# Shaping a nanobody against a putative pre-16S rRNA nuclease

This site poses a mixed chemical problem. Small helical residues and hydrophobic strand residues offered surface to cover, but they lay among glutamates, an aspartate, lysines and arginines. A binder had to bury the nonpolar patches without leaving nearby charges stranded from water or a polar partner.

The target was a putative pre-16S rRNA nuclease from Candidatus Magasanikbacteria, possibly just one domain of it, and the binder was a 120-residue nanobody. All structures were modelled, so read every effect on binding as a prediction.

Target sequence: MYPILGIDYGTARIGCAIADAATHIPLPHATIQVKTKEDAFARIVRMVSDERIATVVVGLPLGQEGKETPMSAKAHAFGEELKQKINANVVFEDERYTSRMGKEASNPKEQRTKGNADQRAAMFIVERFIGRL

Starting nanobody: QVQLQESGGGLVQPGGSLRLSCAASGSTSRIIYTGWYRQDPGKGRELVALIARGGRTAYAGSVKGRFTISRDNAKNTVYLEMSSLKPEDTAVYYCNALSREGGGALLSFWGQGTQVTVSS

Folding the sequences together gives this model.
Amino acid sequence: MYPILGIDYGTARIGCAIADAATHIPLPHATIQVKTKEDAFARIVRMVSDERIATVVVGLPLGQEGKETPMSAKAHAFGEELKQKINANVVFEDERYTSRMGKEASNPKEQRTKGNADQRAAMFIVERFIGRL
Amino acid sequence: QVQLQESGGGLVQPGGSLRLSCAASGSTSRIIYTGWYRQDPGKGRELVALIARGGRTAYAGSVKGRFTISRDNAKNTVYLEMSSLKPEDTAVYYCNALSREGGGALLSFWGQGTQVTVSS
């Protein structure tokens, strides 16, 4: 199951966090600047190979009451297509309830840093998946 | 568990039309998205069309304007109406559903696939 790669998918940027097998603690890993969809897949595929990722967790930014959003649809399709390109398991996590752990408790200064914000979102995605186990 | 059964594939001439069906059974009330993916020999599956529970749709650029995804809730069935078919649309078409299961987990389910062949 470990290492776990968390993905905060976006059309401009993709935030990445990894929880390794030794600590099980998600840490910031990278932010990918998206040029094309194909380039983003190639970068993620290389990361999965280089880091020997066993599980990829893709966050779905669902809306109020768990309803779909345009971005959650794109994230879902991204994850399903990624499954076809890697040997790791790909699973999804609902991002709706990040406010309790992220916004309300987080350092406001860090929320203004776009790259850090993307990586923190990915960390929370992994943390939520681990807590479900 | 969600089970998905595709039907409606076949052989068709270029410019022709087909309608694919994806019948869902089991725990269908929790489905968030249903979609169609297709796979060329030796390649991965790629998104063709997606329909959300609320009715919003999305399409791959290569099929936009030619394919239409729709849903019949009474039959728990999602359709892909394919028109102006081209040889490059030849693929196995798979139905996929993302469902919210007990405990809040998000799980994907796949059908067995249905072959579409567009050939002169």
């Amino acid at each position: 199951m470990y290492p776990i790669l968390g993905i905060d998918y976006g059309t401009a940027r993709i935030g990445c966090a990894i929880a390794d097998a030794a600590t099980h603690i998600p840490l910031p890993h990278a932010t990918i600047q998206v040029k094309t969809k194909e380039d983003a897949f190639a970068r993620i595929v290389r990361m999965v190979s280089d880091e020997r990722i066993a599980t990829v967790v893709v966050g779905l930014p669902l809306g109020q009451e768990g309803k779909e959003t345009p971005m959650s649809a794109k994230a879902h399709a991204f994850g399903e297509e990624l499954k076809q390109k890697i040997n790791a398991n790909v699973v999804f996590e609902d991002e709706r309830y990040t406010s309790r752990m992220g916004k309300e408790a987080s350092n406001p200064k860090e929320q203004r840093t776009k790259g850090n914000a993307d990586q923190r979102a990915a960390m929370f995605i992994v943390e939520r998946f681990i807590g479900r186990l | 568990q969600v089970q998905l059964q595709e039907s409606g594939g076949g052989l068709v001439q270029p410019g022709g039309s087909l309608r694919l069906s994806c019948a869902a059974s089991g725990s269908t009330s929790r489905i968030i998205y249903t979609g169609w993916y297709r796979q060329d020999p030796g390649k991965g599956r790629e998104l063709v069309a997606l329909i959300a529970r609320g009715g919003r749709t999305a399409y791959a650029g290569s099929v936009k304007g030619r394919f239409t995804i729709s849903r019949d809730n009474a039959k728990n069935t999602v359709y892909l109406e394919m028109s102006s078919l081209k040889p490059e649309d030849t693929a196995v078409y798979y139905c996929n559903a993302l469902s919210r299961e007990g405990g809040g987990a998000l799980l994907s389910f796949w059908g067995q696939g249905t072959q579409v062949t567009v050939s002169s």

Numbering runs sequentially along each chain and follows no antibody scheme.

In the starting model, the binder's CDR1 and CDR2 gathered around target Glu68 and the helix beside it, with binder Tyr33 lying against Ser72, Ala73 and His76. CDR3 reached the target strands carrying Leu60 and Phe92 through Asp94, while the framework rested on target Ala77, Glu80 and Gln84. A script chose the replacements, and each variant was compared with the baseline, meaning the best design up to that point.

## 1. L98N and S108L

The L98N/S108L variant's predicted affinity decreased. In CDR3, binder Leu98 had packed against target His76 and Phe92, and binder Ser108 had hydrogen-bonded to target Glu80. No reliable pose emerged. Putting an amide against an aromatic patch and a hydrocarbon beside a carboxylate plausibly mismatched both sites, though their effects could not be separated.

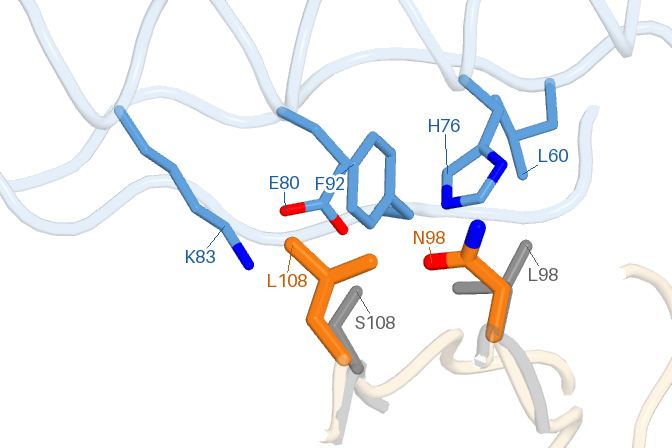
L98N and S108L laid onto the earlier design's pose near target His76, Glu80 and Phe92, with old side chains gray, new ones orange and target residues blue. The close-ups each come from a single predicted structure, whose polar contacts are dashed; the text counts only contacts that most of the models share.

## 2. L98P, R100S and G104L

The L98P/R100S/G104L variant was modelled to bind less tightly than the baseline, and its placement was uncertain. These CDR3 replacements removed the leucine against target Phe92 and the arginine paired with target Asp94, and enlarged a glycine that had only grazed target Arg132. Lost contacts or altered loop shape could have been responsible.

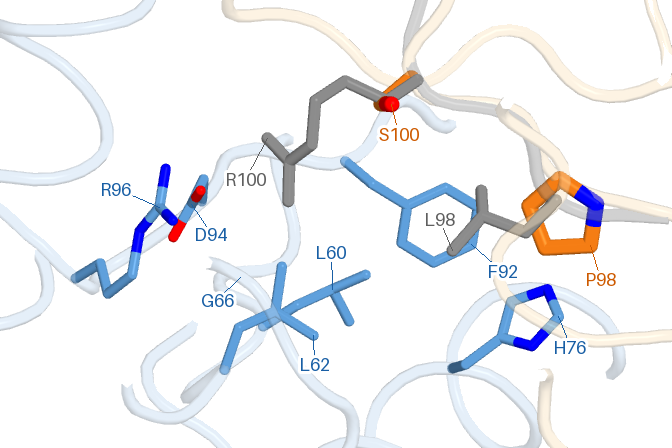
L98P and R100S laid onto the earlier design's pose near target His76, Phe92, Asp94 and Arg96.

## 3. Y33F, G54D and R100S

With Y33F, G54D and R100S, predicted binding deteriorated. Binder Tyr33 had hydrogen-bonded to target Ser72 and the Ala73 backbone, and the backbone of binder Gly54 to target Glu68. The variant could not be placed with confidence. An aspartate beside Glu68 and the loss of the salt bridge to target Asp94 were both suspects, so this said little about Phe33 itself.

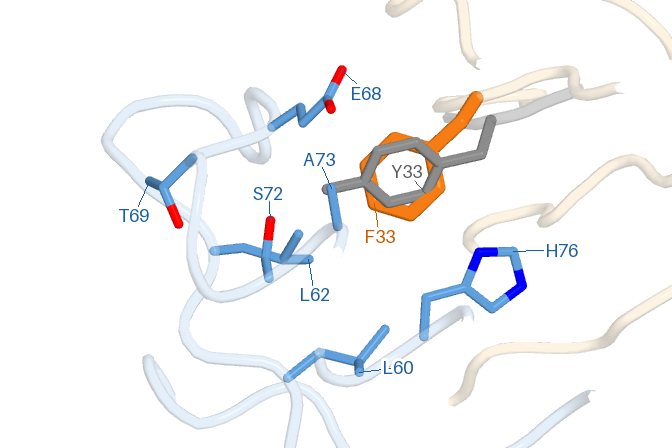
Y33F beside target Glu68, Ser72, Ala73 and His76.

## 4. A52R and G54R

For this binder, A52R with G54R was predicted to hinder binding. Both CDR2 residues had touched target Glu68, Ala52 through packing and Gly54 through its backbone. Arginines might seem natural partners for a glutamate, but the model found no dependable arrangement. Their bulk may have been too much for such a close approach.

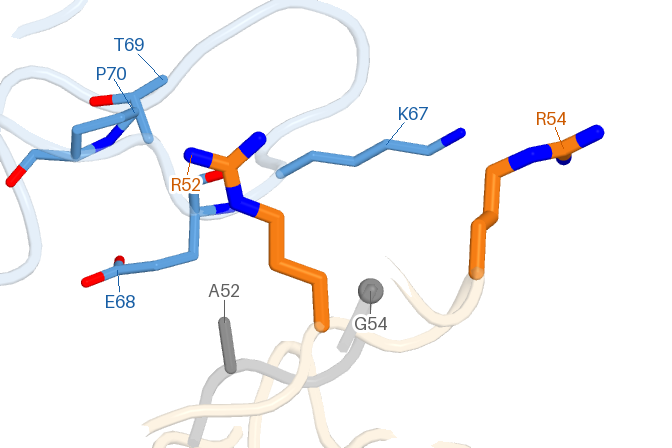
A52R and G54R near target Lys67, Glu68 and Pro70.

## 5. I32Y and R53K

I32Y and R53K together gave a computed loss in binding. Binder Ile32 in CDR1 had packed on target Leu62, while binder Arg53 in CDR2 had only brushed target Glu68. Lysine preserved the charge, making the larger tyrosine a tempting explanation, but without a trustworthy pose the cause stayed open.

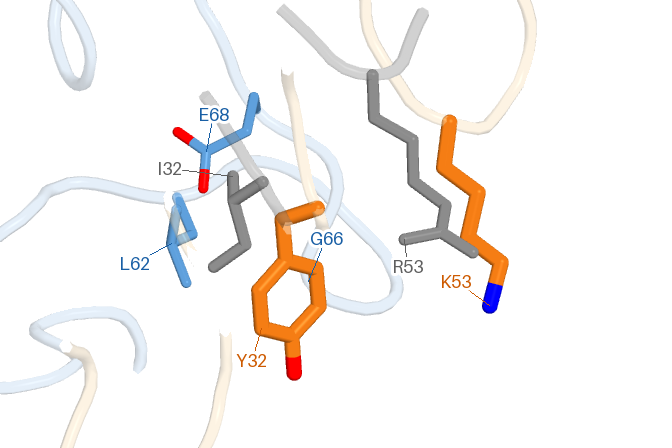
I32Y and R53K near target Leu62, Gly66 and Glu68.

## 6. A52V and R100E

After A52V and R100E, predicted binding worsened, and the pose was unresolved. Valine added a branch where binder Ala52 had fitted against target Glu68. Binder Arg100 had formed a salt bridge with target Asp94 despite lying near target Arg96. Glutamate might have suited Arg96, but it probably faced repulsion from Asp94. Neither replacement was tested alone.

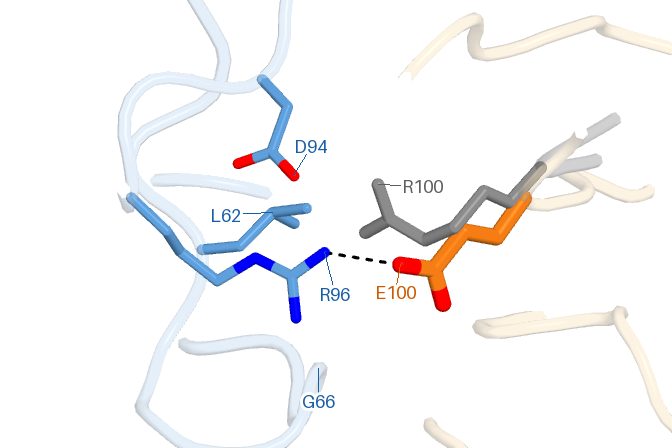
R100E near target Asp94 and Arg96.

## 7. G54S

The G54S variant's predicted affinity increased. Binder Ser54 kept the backbone hydrogen bond to target Glu68 and added one through its side chain. A small, neutral hydroxyl can donate to a carboxylate while demanding little room, which probably suited this CDR2 position. G54S was carried into the baseline.

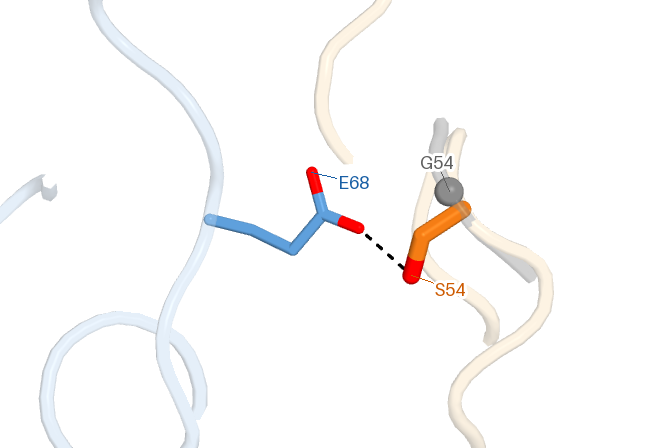
G54S beside target Glu68.

## 8. A105L

The A105L variant was expected to bind less tightly than the new baseline. Binder Ala105 in CDR3 had made only glancing contact with target Arg132, and the leucine version yielded no convincing pose. The contacts did not explain the loss.

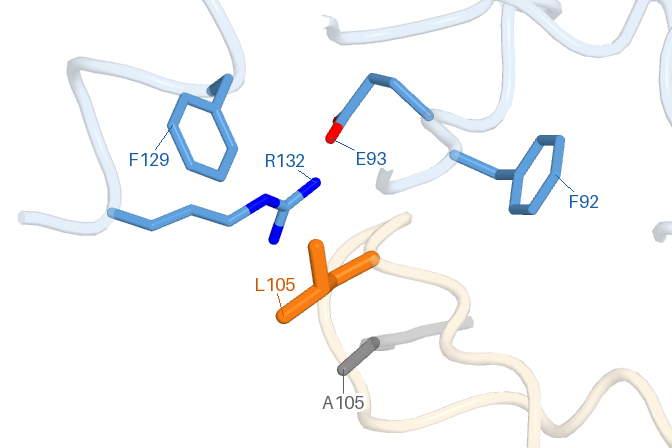
A105L near target Phe92, Glu93, Phe129 and Arg132.

## 9. G102R and A105L

With G102R and A105L, modelled binding deteriorated sharply, again without a settled pose. Binder Gly102 had had no lasting contact with the target. Since A105L alone had cost less, the arginine seemed to add a penalty, perhaps by disturbing CDR3 or bringing positive charge toward target Arg132.

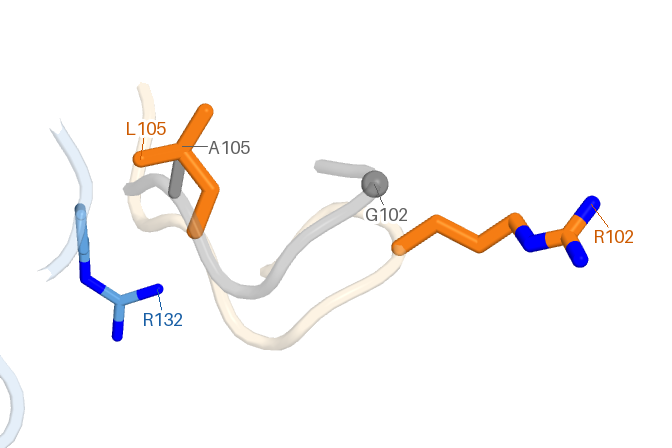
G102R and A105L with target Arg132.

## 10. I32L, A58L and G102S

Together, I32L, A58L and G102S were predicted to help binding greatly. In the baseline model, binder Ile32 only skimmed target Glu68, whereas Leu32 packed on target Leu62. Binder Leu58 in CDR2 reached target Ala73 and Lys74, which Ala58 had not steadily touched. Binder Ser102, like the glycine before it, made no stable contact.

Hydrogen bonds also appeared from binder Asn96 to target Glu80, the binder Gly103 backbone to target Arg132, and binder Ser108 to target Lys83. Extra nonpolar coverage was a plausible source of the gain, since even lysine offers a hydrocarbon stem, but no single replacement could take the credit. All three entered the baseline.

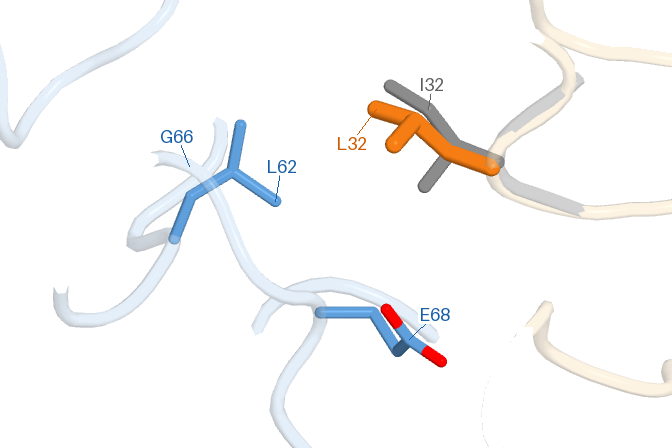
I32L near target Leu62, Gly66 and Glu68.

## 11. L32E

L32E caused a large computed loss in binding and left the binder's placement in doubt. Binder Leu32 had rested on target Leu62. A carboxylate would be costly to bury there and could also repel nearby target Glu68, suggesting that this position preferred an aliphatic side chain.

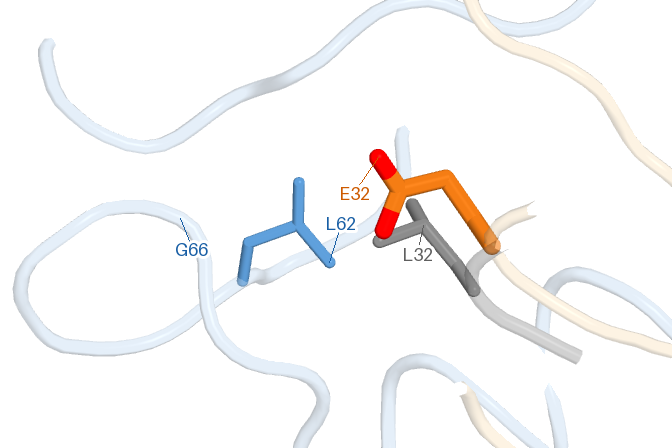
L32E near target Leu62 and Gly66.

## 12. L58P

With L58P, predicted binding worsened severely. Binder Pro58 no longer held target Ala73 and Lys74, and binder Leu50 also lost its packing on Ala73. Proline lacks both leucine's reach and a backbone NH, so it probably removed a contact and distorted this part of CDR2 as well.

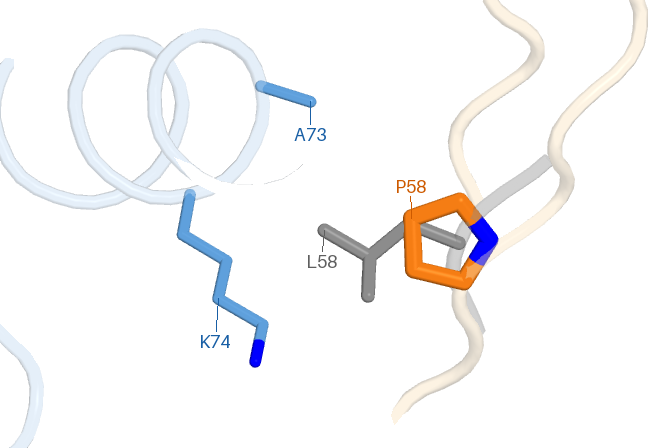
L58P beside target Ala73 and Lys74.

## 13. Y33W and S54G

The Y33W/S54G variant's predicted affinity decreased. Binder Trp33 extended its packing to target Leu60 and Leu62 and hydrogen-bonded to target His76, but gave up tyrosine's bonds to target Ser72 and the neighbouring backbone. Binder Gly54 lost hold of target Glu68.

Elsewhere, binder Ser108 gained a bond to His76, while binder Leu58 left target Ala73 and binder Asn96 lost its bonds to target His76 and Glu80. The larger ring may have shifted the interface, although undoing G54S could also account for the result.

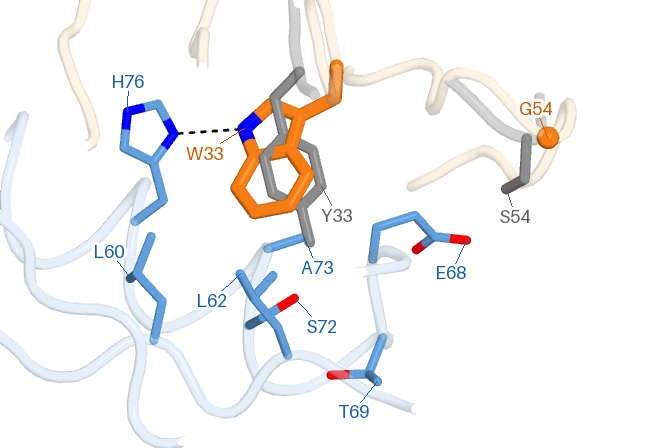
Y33W and S54G near target Leu60, Leu62, Glu68, Ser72 and His76.

## 14. L106I

The L106I variant was modelled to bind far less tightly than the baseline. Binder Leu106 in CDR3 had covered target Leu60, Phe92, Glu93 and Asp94, and isoleucine lost Glu93. Binder Leu32 also left target Leu62, and binder Asn96 lost its hydrogen bond to target Glu80. The two side chains are isomers, so shape was the likely cause: branching closer to the backbone may have changed how the binder sat.

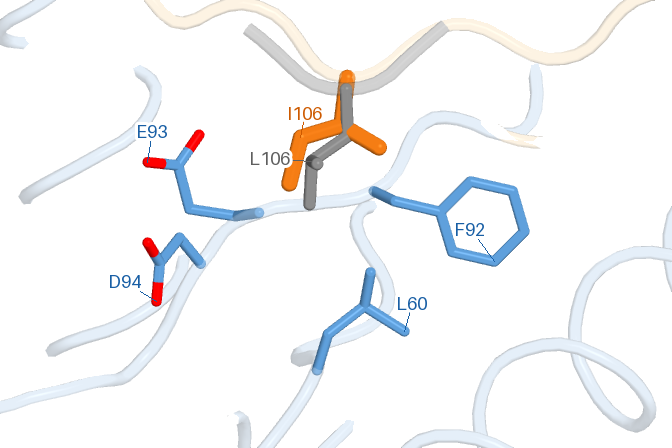
L106I against target Leu60, Phe92, Glu93 and Asp94.

## 15. Y33F and R56Y

With Y33F and R56Y, predicted binding improved. Binder Phe33 kept the ring's packing on target Glu68, Ser72, Ala73 and His76, without the hydroxyl's hydrogen bonds. In CDR2, binder Tyr56 covered target Ala73 as well as Pro70, which Arg56 had already touched. A flat ring plausibly suited those small nonpolar residues.

Around target Glu68, binder Leu32 gained packing and binder Arg53 formed a salt bridge, while binder Ser54 lost its hydrogen bonding. The benefit could not be divided between the replacements, and both joined the baseline.

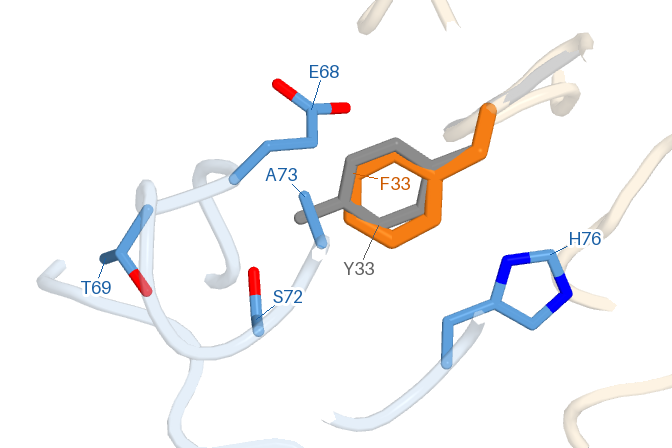
Y33F against target Glu68, Ser72, Ala73 and His76.

## 16. L98T and A105Y

L98T with A105Y was predicted to hinder binding greatly. Binder Thr98 still packed on target His76 and added a hydrogen bond to it, but no longer reached target Phe92. Binder Tyr105, like alanine, scarcely met target Arg132.

Binder Arg100 gained a bond to the target Gly66 backbone, while binder Asn96 lost its bond to His76 and binder Leu106 left target Glu93. The new polar contacts apparently did not make up for the lost ones, though Tyr105 may have shared the blame.

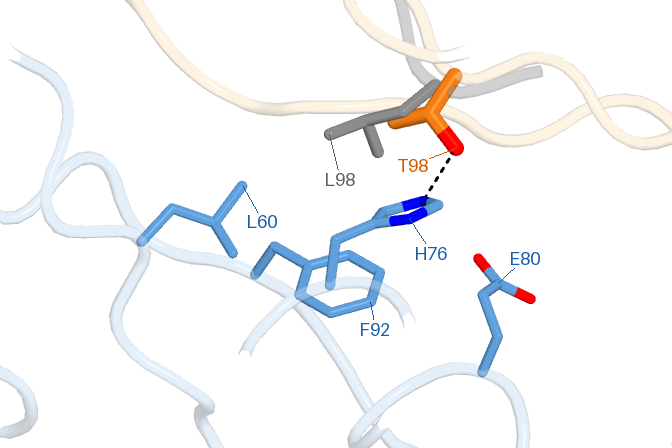
L98T near target Leu60, His76, Glu80 and Phe92.

## 17. R100N, A105Y and L106V

R100N, A105Y and L106V produced a computed loss in binding. Binder Asn100 traded the salt bridge with target Asp94 for a neutral hydrogen bond, removing the like-charge pairing with target Arg96. Binder Tyr105 now packed on target Arg132, but binder Val106 reached only target Leu60 and Phe92. Poorer engagement of the strand at Glu93 and Asp94 probably outweighed those gains.

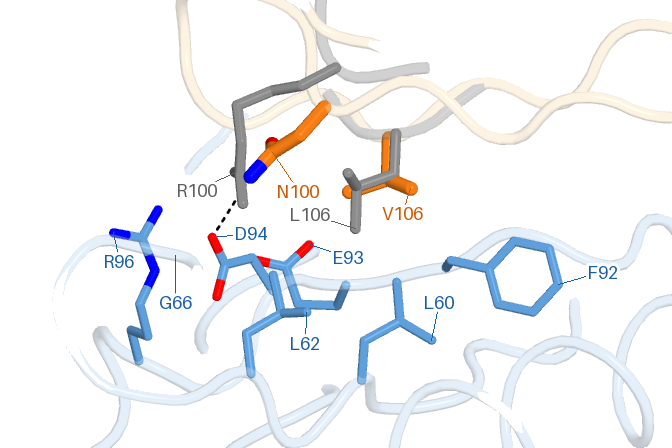
R100N and L106V near target Leu60, Phe92, Asp94 and Arg96.

## 18. F33Y, R53S and S54G

After F33Y, R53S and S54G, predicted binding worsened. Binder Tyr33 regained hydrogen bonds to target Ser72 and the Ala73 backbone, and binder Gly54 made a backbone bond to target Glu68, which Ser54 had been only grazing. Binder Ser53 replaced the salt bridge to Glu68 with a hydrogen bond. Losing that charge pair may have outweighed the added bonds, but it was not tested separately.

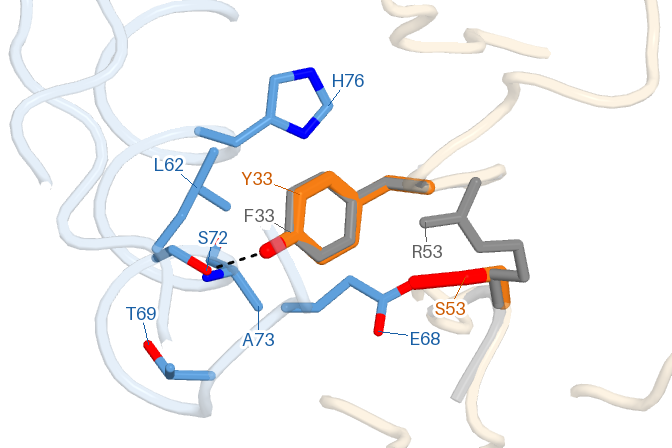
F33Y and R53S near target Glu68, Ser72, Ala73 and His76.

## What this target wants from a binder

The best design was variant 15, carrying I32L, Y33F, G54S, R56Y, A58L and G102S. It had a confidently modelled interface and was predicted to bind far better than the starting nanobody.

Final nanobody: QVQLQESGGGLVQPGGSLRLSCAASGSTSRILFTGWYRQDPGKGRELVALIARSGYTLYAGSVKGRFTISRDNAKNTVYLEMSSLKPEDTAVYYCNALSRESGGALLSFWGQGTQVTVSS

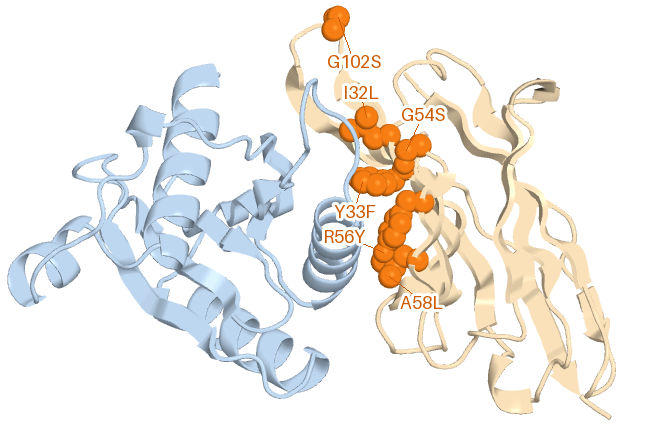
The final complex, with the target pale blue, the binder pale orange and side chains that differ from the start shown as orange spheres.

The predictions favored nonpolar coverage of the target helix around Ala73, supplied by binder Phe33, Leu50, Tyr56 and Leu58. On the strands, they favored leucines at binder positions 98 and 106, both reaching target Phe92. Single replacements gave the clearest support for the leucines at 32, 58 and 106.

Among the charges, the favored design paired binder Arg53 with target Glu68 and binder Arg100 with target Asp94, with small Ala52 and Ser54 flanking Arg53. Binder Asn96 and Ser108 hydrogen-bonded to target Glu80. Framework Tyr37, Arg45, Leu47 and Trp110 completed the contact surface but were never varied.

The predictions argued against an acid at binder position 32, proline at 58, isoleucine at 106 and leucine at 105. Less certainly, because those replacements came in groups, they discouraged bulk at 52, charge at 54 or 102, shortening Leu98 and removing Arg100. Overall, they favored well-fitted packing with the salt bridges intact over simply adding hydrogen bonds.